Changes to a minibinder against a putative TetR-family regulator

The binder covers a mostly helical surface of a putative TetR-family transcriptional regulator from Actinomycetes, where small and hydrophobic residues are flanked by charged ones. It is a 64-residue minibinder made of two helices joined by a loop.

Target sequence: MTDTTRRPATRDKERTRQAVIAATERLVQERGMRFSIADVAAAAEISKGGVLYHFTNRDALLVAVVEHAIARFHSEVMRHTDITENRAGKLLRGYVRALCGGSDEAVQVFAPFTHWAGIEEIPEIAELLRADAAWWRTALLDDGLPAARTHSVRFAAEGVAAAITTEIAYITADDLALTRAALLELAEPDPA

Starting binder sequence: SEEQKFILIAFFEKYAVKLENIIKNNDDPKKIEKNLKLVFEEFKENFDILLKAFEEEEKEEKKK

Structure prediction before any mutation:
């Protein structure tokens, strides 16, 4: 090695790519699907051509944003999953904690899955969301609880999370805590 | 059961939110119609799964 190189060019390109994705996610969170490549460029503080260098078009960018959102949701559920639990339902309880937690972070992570109306018109995104839903169904059914219990708790938790994201939601902090506790109780194996 | 009623209400809340967002966040009537149809198909599929889950739980209660 003739010279010391501290940062390869590919790290800088990837850092910029991730900044564009993060800027786009914030815009989607604030405006839904009502944004342009120019809006993304402004938010990421690069040129419009710079955005298009990383993403051929708006659809390609949205695919990357959906992939990022899926990964963040998986991470949030894993963060709430207590791996020390040695009884059926540990992943489902983590799922409930993530979806029914009531923190601003938990709500923000899930909101894309209920607020991205129209994004499924992009075929690759529709497939990503279908594959992710199938992955969760399989993982949760393999979590040791009866399938009927798993489906019931999963669907209820998703409904609670969706309700939290709207001003129409009737849920106070106390009501959310009671609801989360009830769902966590349902996510326990029956006594012997 | 009271648990099943709560679960059903929460299930419907998910789809109420999705429908609201389709209407609020689209300006194109054709896109609104297409997305409403997609949500309805998802609702129908998952509702069937949920009802079967309730039936299975009632069968297991009777075996006890």
């Amino acid at each position: 090695m003739t010279d010391t190189t501290r940062r390869p060019a590919t790290r800088d390109k990837e850092r910029t790519r991730q900044a564009v994705i993060a800027a786009t996610e914030r815009l989607v969170q604030e405006r839904g699907m009502r944004f342009s490549i120019a809006d993304v460029a402004a938010a990421a503080e690069i040129s419009k051509g710079g955005v298009l260098y990383h993403f051929t078009n708006r659809d390609a960018l949205l695919v990357a944003v959906v992939e990022h959102a899926i990964a963040r949701f998986h991470s949030e559920v894993m963060r709430h999953t207590d791996i020390t639990e040695n009884r059926a339902g540990k992943l489902l309880r983590g799922y409930v904690r993530a979806l029914c937690g009531g923190s601003d972070e938990a709500v923000q992570v899930f909101a894309p899955f209920t607020h991205w109306a129209g994004i499924e018109e992009i075929p690759e995104i529709a497939e990503l969301l279908r594959a992710d839903a199938a992955w969760w169904r399989t993982a949760l059914l393999d979590d040791g609880l009866p399938a009927a219990r798993t489906h019931s708790v999963r669907f209820a938790a998703e409904g609670v999370a969706a309700a939290i994201t709207t001003e129409i939601a009737y849920i106070t902090a106390d009501d959310l805590a009671l609801t989360r506790a009830a769902l966590l109780e349902l996510a326990e194996p029956d006594p012997a | 059961s009271e648990e099943q009623k709560f679960i059903l209400i929460a299930f419907f809340e998910k789809y109420a939110v999705k429908l609201e967002n389709i209407i609020k966040n689209n300006d194109d009537p054709k896109k609104i119609e297409k997305n409403l149809k997609l949500v309805f198909e998802e609702f129908k599929e998952n509702f069937d799964i949920l009802l079967k889950a309730f039936e299975e739980e009632e069968k297991e209660e009777k075996k006890k």

At the start, binder helix 1 runs from target L183 and L186, past A156 and A162, to T114 and H115. Helix 2 returns from target E121 across F155 to A148.

Every structure here, and every gain, loss or tie, is a computational estimate rather than a measurement. Each round applies its changes to the template, meaning the best binder so far.

Round 1. Against the target, the I9S/E20Y/K31R variant is predicted to perform better than the starting template. Binder E20 only grazes target I168, whereas Y20 rests against it and hydrogen-bonds to target E167, plausibly a better match than one acid near another. Binder R31 turns a simple contact with target E121 into a salt bridge, and position 9 has no lasting contact in either form. The individual effects are not separated, and all three changes enter the template.

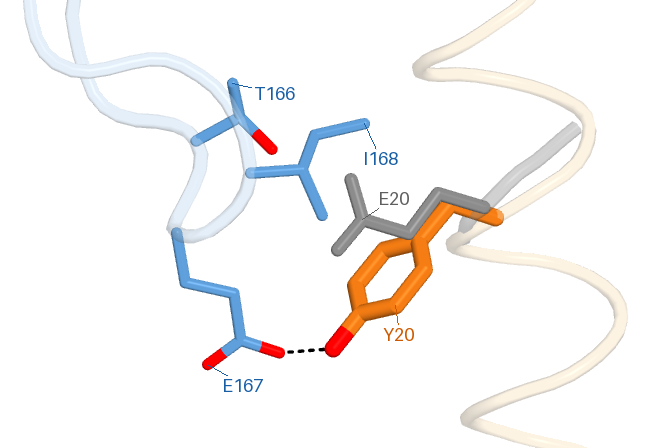
E20Y beside target T166, E167 and I168, with the old side chain in gray, the new one in orange and target residues in blue. These views use one predicted model apiece and draw its polar contacts as dashes; only those that persist from model to model count as bonds in the text.

Round 2. E3F/I7M/N46L makes predicted binding much weaker. In the template, binder E3 lies against target L186, I7 against target S152 and A156, and N46 against target F155. The variant cannot be placed reliably on the target, so there are no new contacts to explain the loss. The template stays.

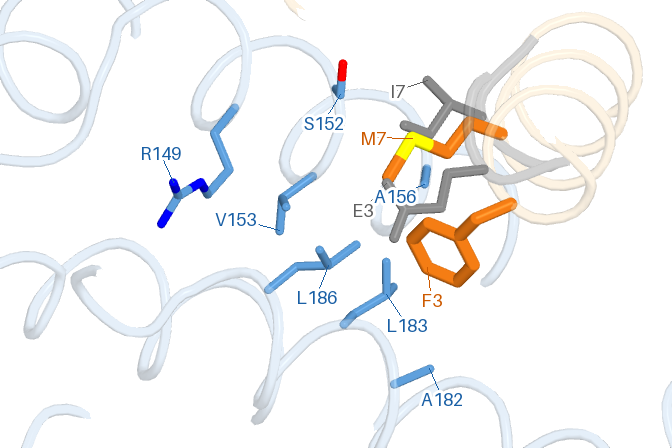
I7M and E3F with target S152, A156, L183 and L186.

Round 3. Variant N25S/F54L, predicted outcome: binder on par with the template. Binder N25 skims the target around R34, and S25 hydrogen-bonds to that arginine through its backbone, which needs no particular side chain. Position 54 hardly reaches target S152 as either phenylalanine or leucine. Both sites look peripheral, and neither change is kept.

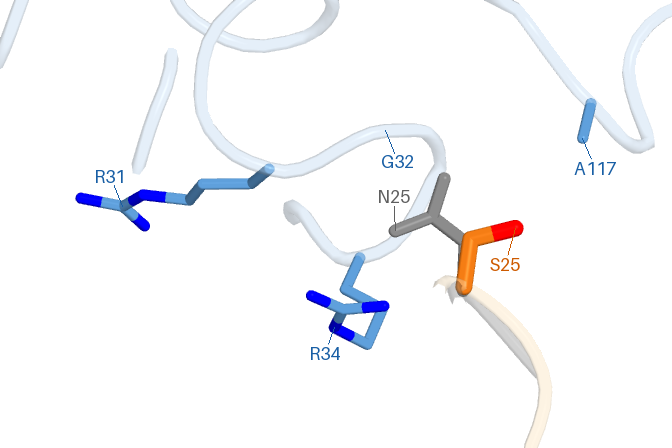
N25S with target R31, G32, R34 and A117.

Round 4. The E13S/A53V/E57P variant is expected to perform far worse than the template. Binder S13 gives up the contact with target A163, while V53 reaches target H151 in addition to A148. P57 loses both the contact with target A148 and a salt bridge to target R149, and proline may also distort the helix. Any of these could contribute, and the set is dropped.

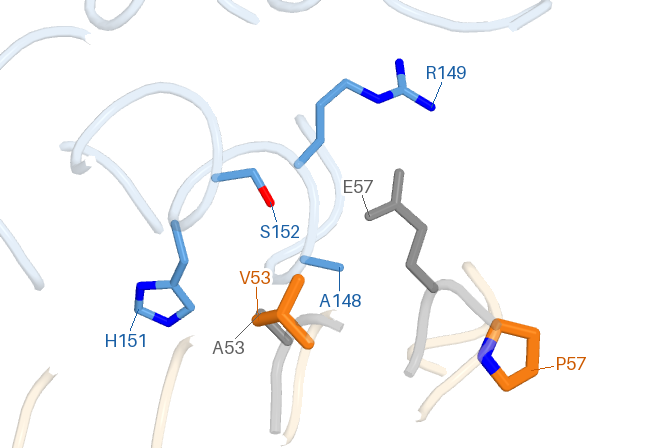
A53V and E57P with target A148, R149, H151 and S152.

Round 5. E13T/L38R makes computed binding stronger. Binder T13 holds the contact with target A163 that serine lost, perhaps through its extra methyl group, and nearby binder A10 now meets target G159. R38 lies against target E120 as leucine did; its charge suits that acidic neighbor, although no salt bridge appears. These modest shifts only partly explain the gain. Both changes join the template.

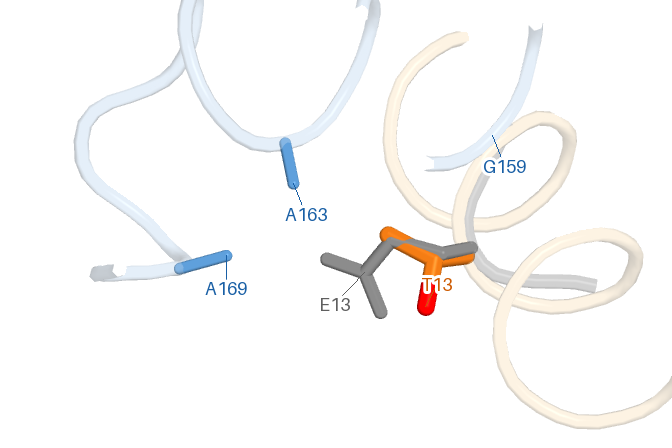
E13T with target G159, A163 and A169.

Round 6. Variant F6Y/V17I/E57G, predicted outcome: binder far looser than the template. Binder F6 sits against target T179 and L183, but Y6 has no stable contact, possibly because its hydroxyl suits that patch poorly. I17 still touches target A162 and T166, yet binder Y20 and K24 lose their bonds to target E167. G57 forfeits the salt bridge to target R149. With losses spread along the interface, no single change takes the blame, and none is kept.

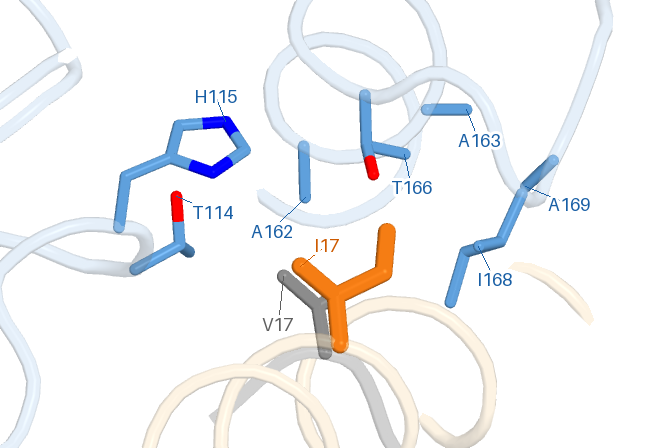
V17I with target A162, A163, T166 and I168.

Round 7. Against the target, F11L/K24F/N35E is modelled as performing far worse than the template. All three replace engaged residues: binder F11 contacts target F155, K24 pairs with target E167, and N35 hydrogen-bonds to target E121. A glutamate at position 35 might repel target E121, but the variant yields no trustworthy bound structure in which to check this. The template is unchanged.

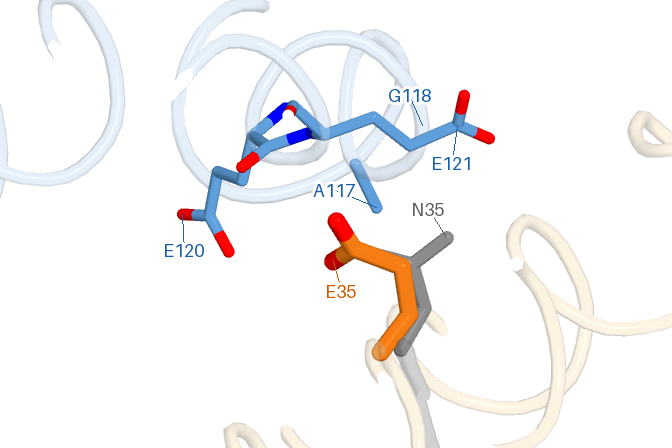
N35E with target A117, G118, E120 and E121.

Round 8. F11Y/N25D/D27E weakens predicted binding. Binder Y11 preserves the contact with target F155, while D25 leaves target G32 and only brushes H115 and A117. E27 keeps the charge of aspartate but loses its salt bridge to target R34, and binder K24 loses its own to target E167. A new bridge from binder R38 to target E120 apparently does not compensate, and the changes are discarded.

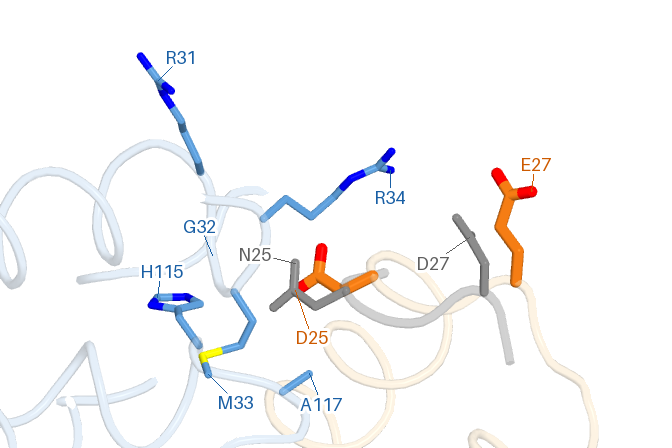
N25D and D27E with target G32, R34, H115 and A117.

Round 9. Variant N25S/N26H, predicted outcome: binder level with the template. Binder S25 trades contact with target G32 for a hydrogen bond from its backbone to target R34. H26 settles against target A117, where asparagine had only glancing contact with target R34 and E121. The rearrangement brings no evident net benefit, so the template stands.

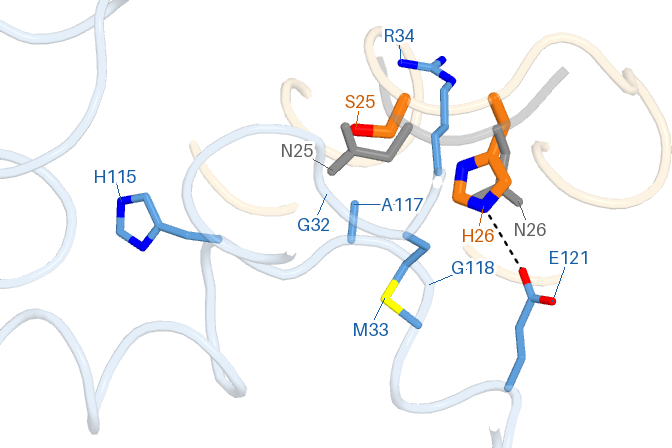
N25S and N26H with target G32, R34, A117 and E121.

Round 10. The L50A/E56Q variant is predicted to perform far worse than the template. Binder L50 spans target S152 and F155, whereas A50 reaches only F155. Q56 makes fuller contact with target A148 than glutamate did. Lost hydrophobic bulk at position 50 is the likelier cause, though it is not tested alone; the S152 contact itself also disappears in round 3 without a net penalty. Neither change is kept.

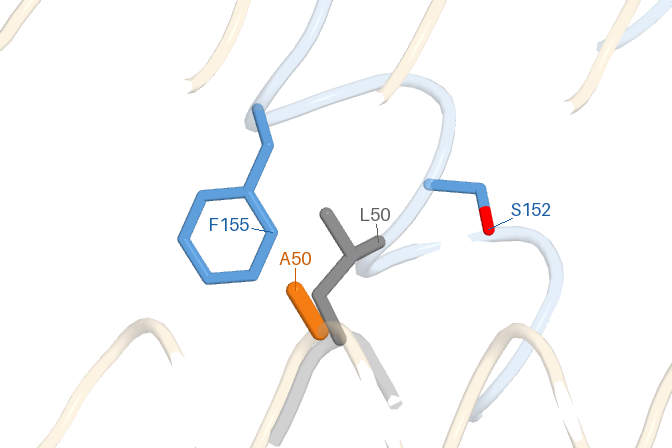
L50A with target S152 and F155.

Round 11. K18Q/A53I makes modelled binding much weaker. Binder K18 leans on target T114, while Q18 merely grazes target F113. I53 adds contact with target H151, but binder I7, A10 and I49 lose touch with target A156, G159 and F155, respectively. Together with round 4, this suggests that a branched side chain at position 53 may wedge the surfaces apart. The template is retained.

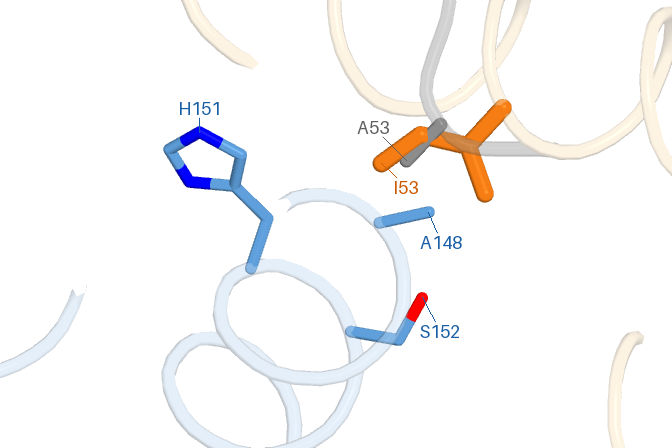
A53I with target A148, H151 and S152.

Round 12. Variant K14R/A16F/E57R, predicted outcome: binder looser than the template. Binder R14 keeps the salt bridge to target E158 and adds contact with target A162, while F16 hardly reaches target I168, like the alanine before it. R57 puts a positive charge beside target R149, where glutamate formed a salt bridge. That repulsion is the most plausible cause, and the set is dropped.

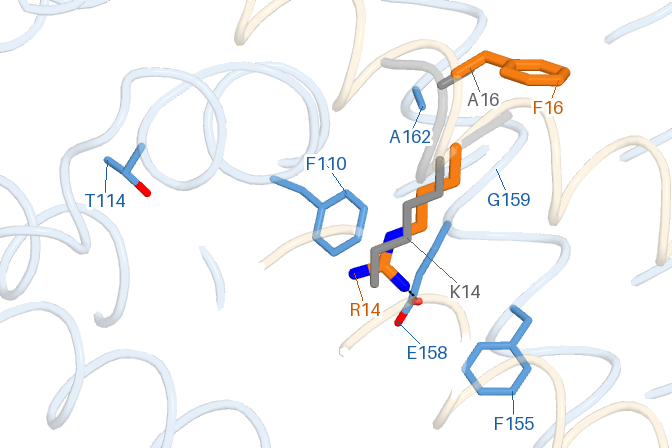
K14R and A16F with target F110, T114, E158 and A162.

Round 13. Against the target, the K14Y/N26I variant is expected to perform better than the template. Binder Y14 gives up the salt bridge to target E158 and instead lies against target F110, T114, E158 and G159, suggesting that a ring fills this site better than lysine or arginine. Binder K18 gains a hydrogen bond to the backbone of target F113. In the loop, I26 replaces a loosely touching asparagine and takes over the contact with target A117 from binder I22. The two changes cannot be credited separately, and both enter the template.

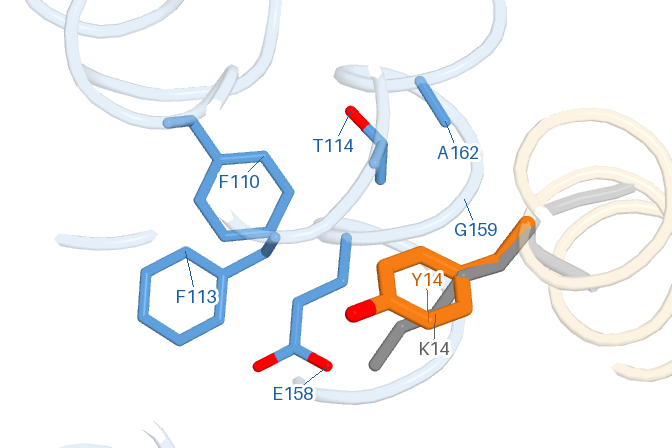
K14Y with target F110, F113, T114, E158 and G159.

Round 14. K18N/I49L/E57R makes computed binding weaker. The shorter binder N18 loses the hydrogen bond to target F113 and most of the contact with target T114. L49 keeps target F155 but lets go of H151. R57 again faces the like charge of target R149, and binder K64 loses its salt bridge to target D190. Each change removes an interaction, and none is carried forward.

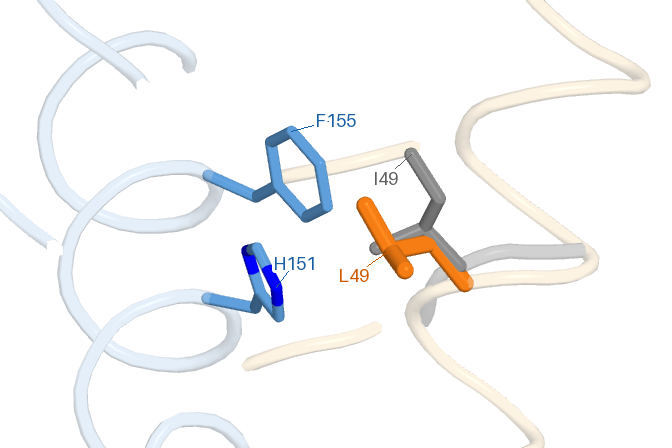
I49L with target H151 and F155.

Round 15. Variant I23Y/N25K, predicted outcome: binder on par with the template. Binder position 23 has no lasting target contact before or after. K25 replaces glancing contacts by resting on target A117 and hydrogen-bonding to target R34 and the H115 backbone. Meanwhile binder Y14, N35 and L50 lose packing against target G159, E121 and S152, respectively, which may offset the gain. The template stays.

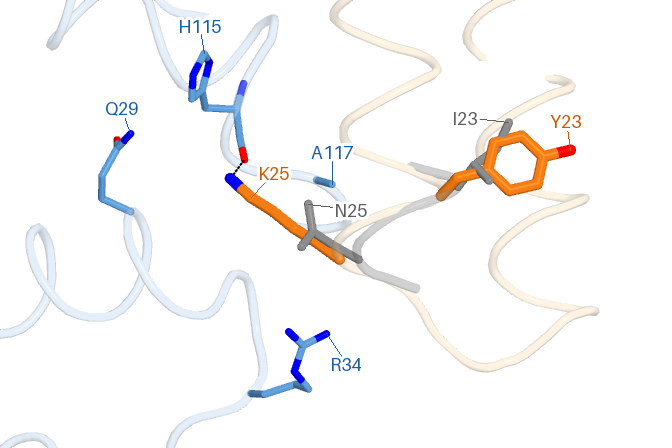
N25K and I23Y with target Q29, R34, H115 and A117.

The best design overall is the template from round 13, which carries I9S/E13T/K14Y/E20Y/N26I/K31R/L38R. It is predicted to bind far better than the starting design, and its interface is modelled with confidence.

Final binder sequence: SEEQKFILSAFFTYYAVKLYNIIKNIDDPKRIEKNLKRVFEEFKENFDILLKAFEEEEKEEKKK

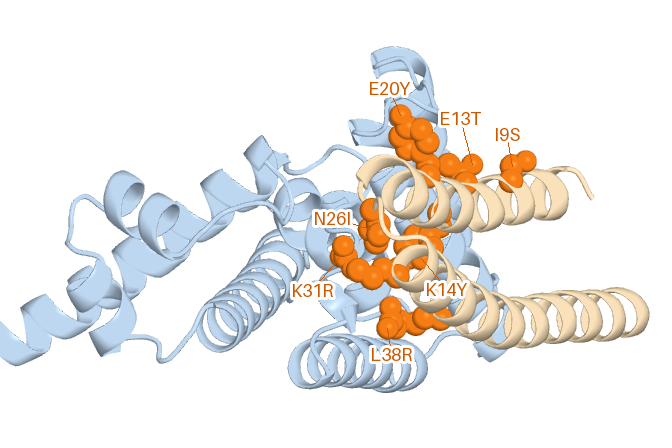
The whole final complex, with the target in pale blue, the binder in pale orange and side chains that differ from the start as orange spheres.

Because the changes come in groups, preferences at single positions remain inferences. On binder helix 1, the predictions favor tyrosine at 14, between target F110, T114 and E158, and at 20, against target E167 and I168. They also favor keeping hydrophobic F6, I7, F11 and V17, with a compact threonine at 13 beside target A163 and a long lysine at 18 reaching target F113 and T114. In the binder loop, isoleucine at 26 appears to suit target A117.

On binder helix 2, the predictions favor R31, N35 and R38 facing the acidic target E120 and E121, hydrophobic I49 and L50 over target F155, a small alanine at 53, and glutamate at 57 opposite target R149. They disfavor sets that enlarge position 53, shrink 50, replace K18 with an amide side chain, put an acid at 35, or remove or reverse the charge at 57. Extra contacts from binder position 25 bring no predicted advantage.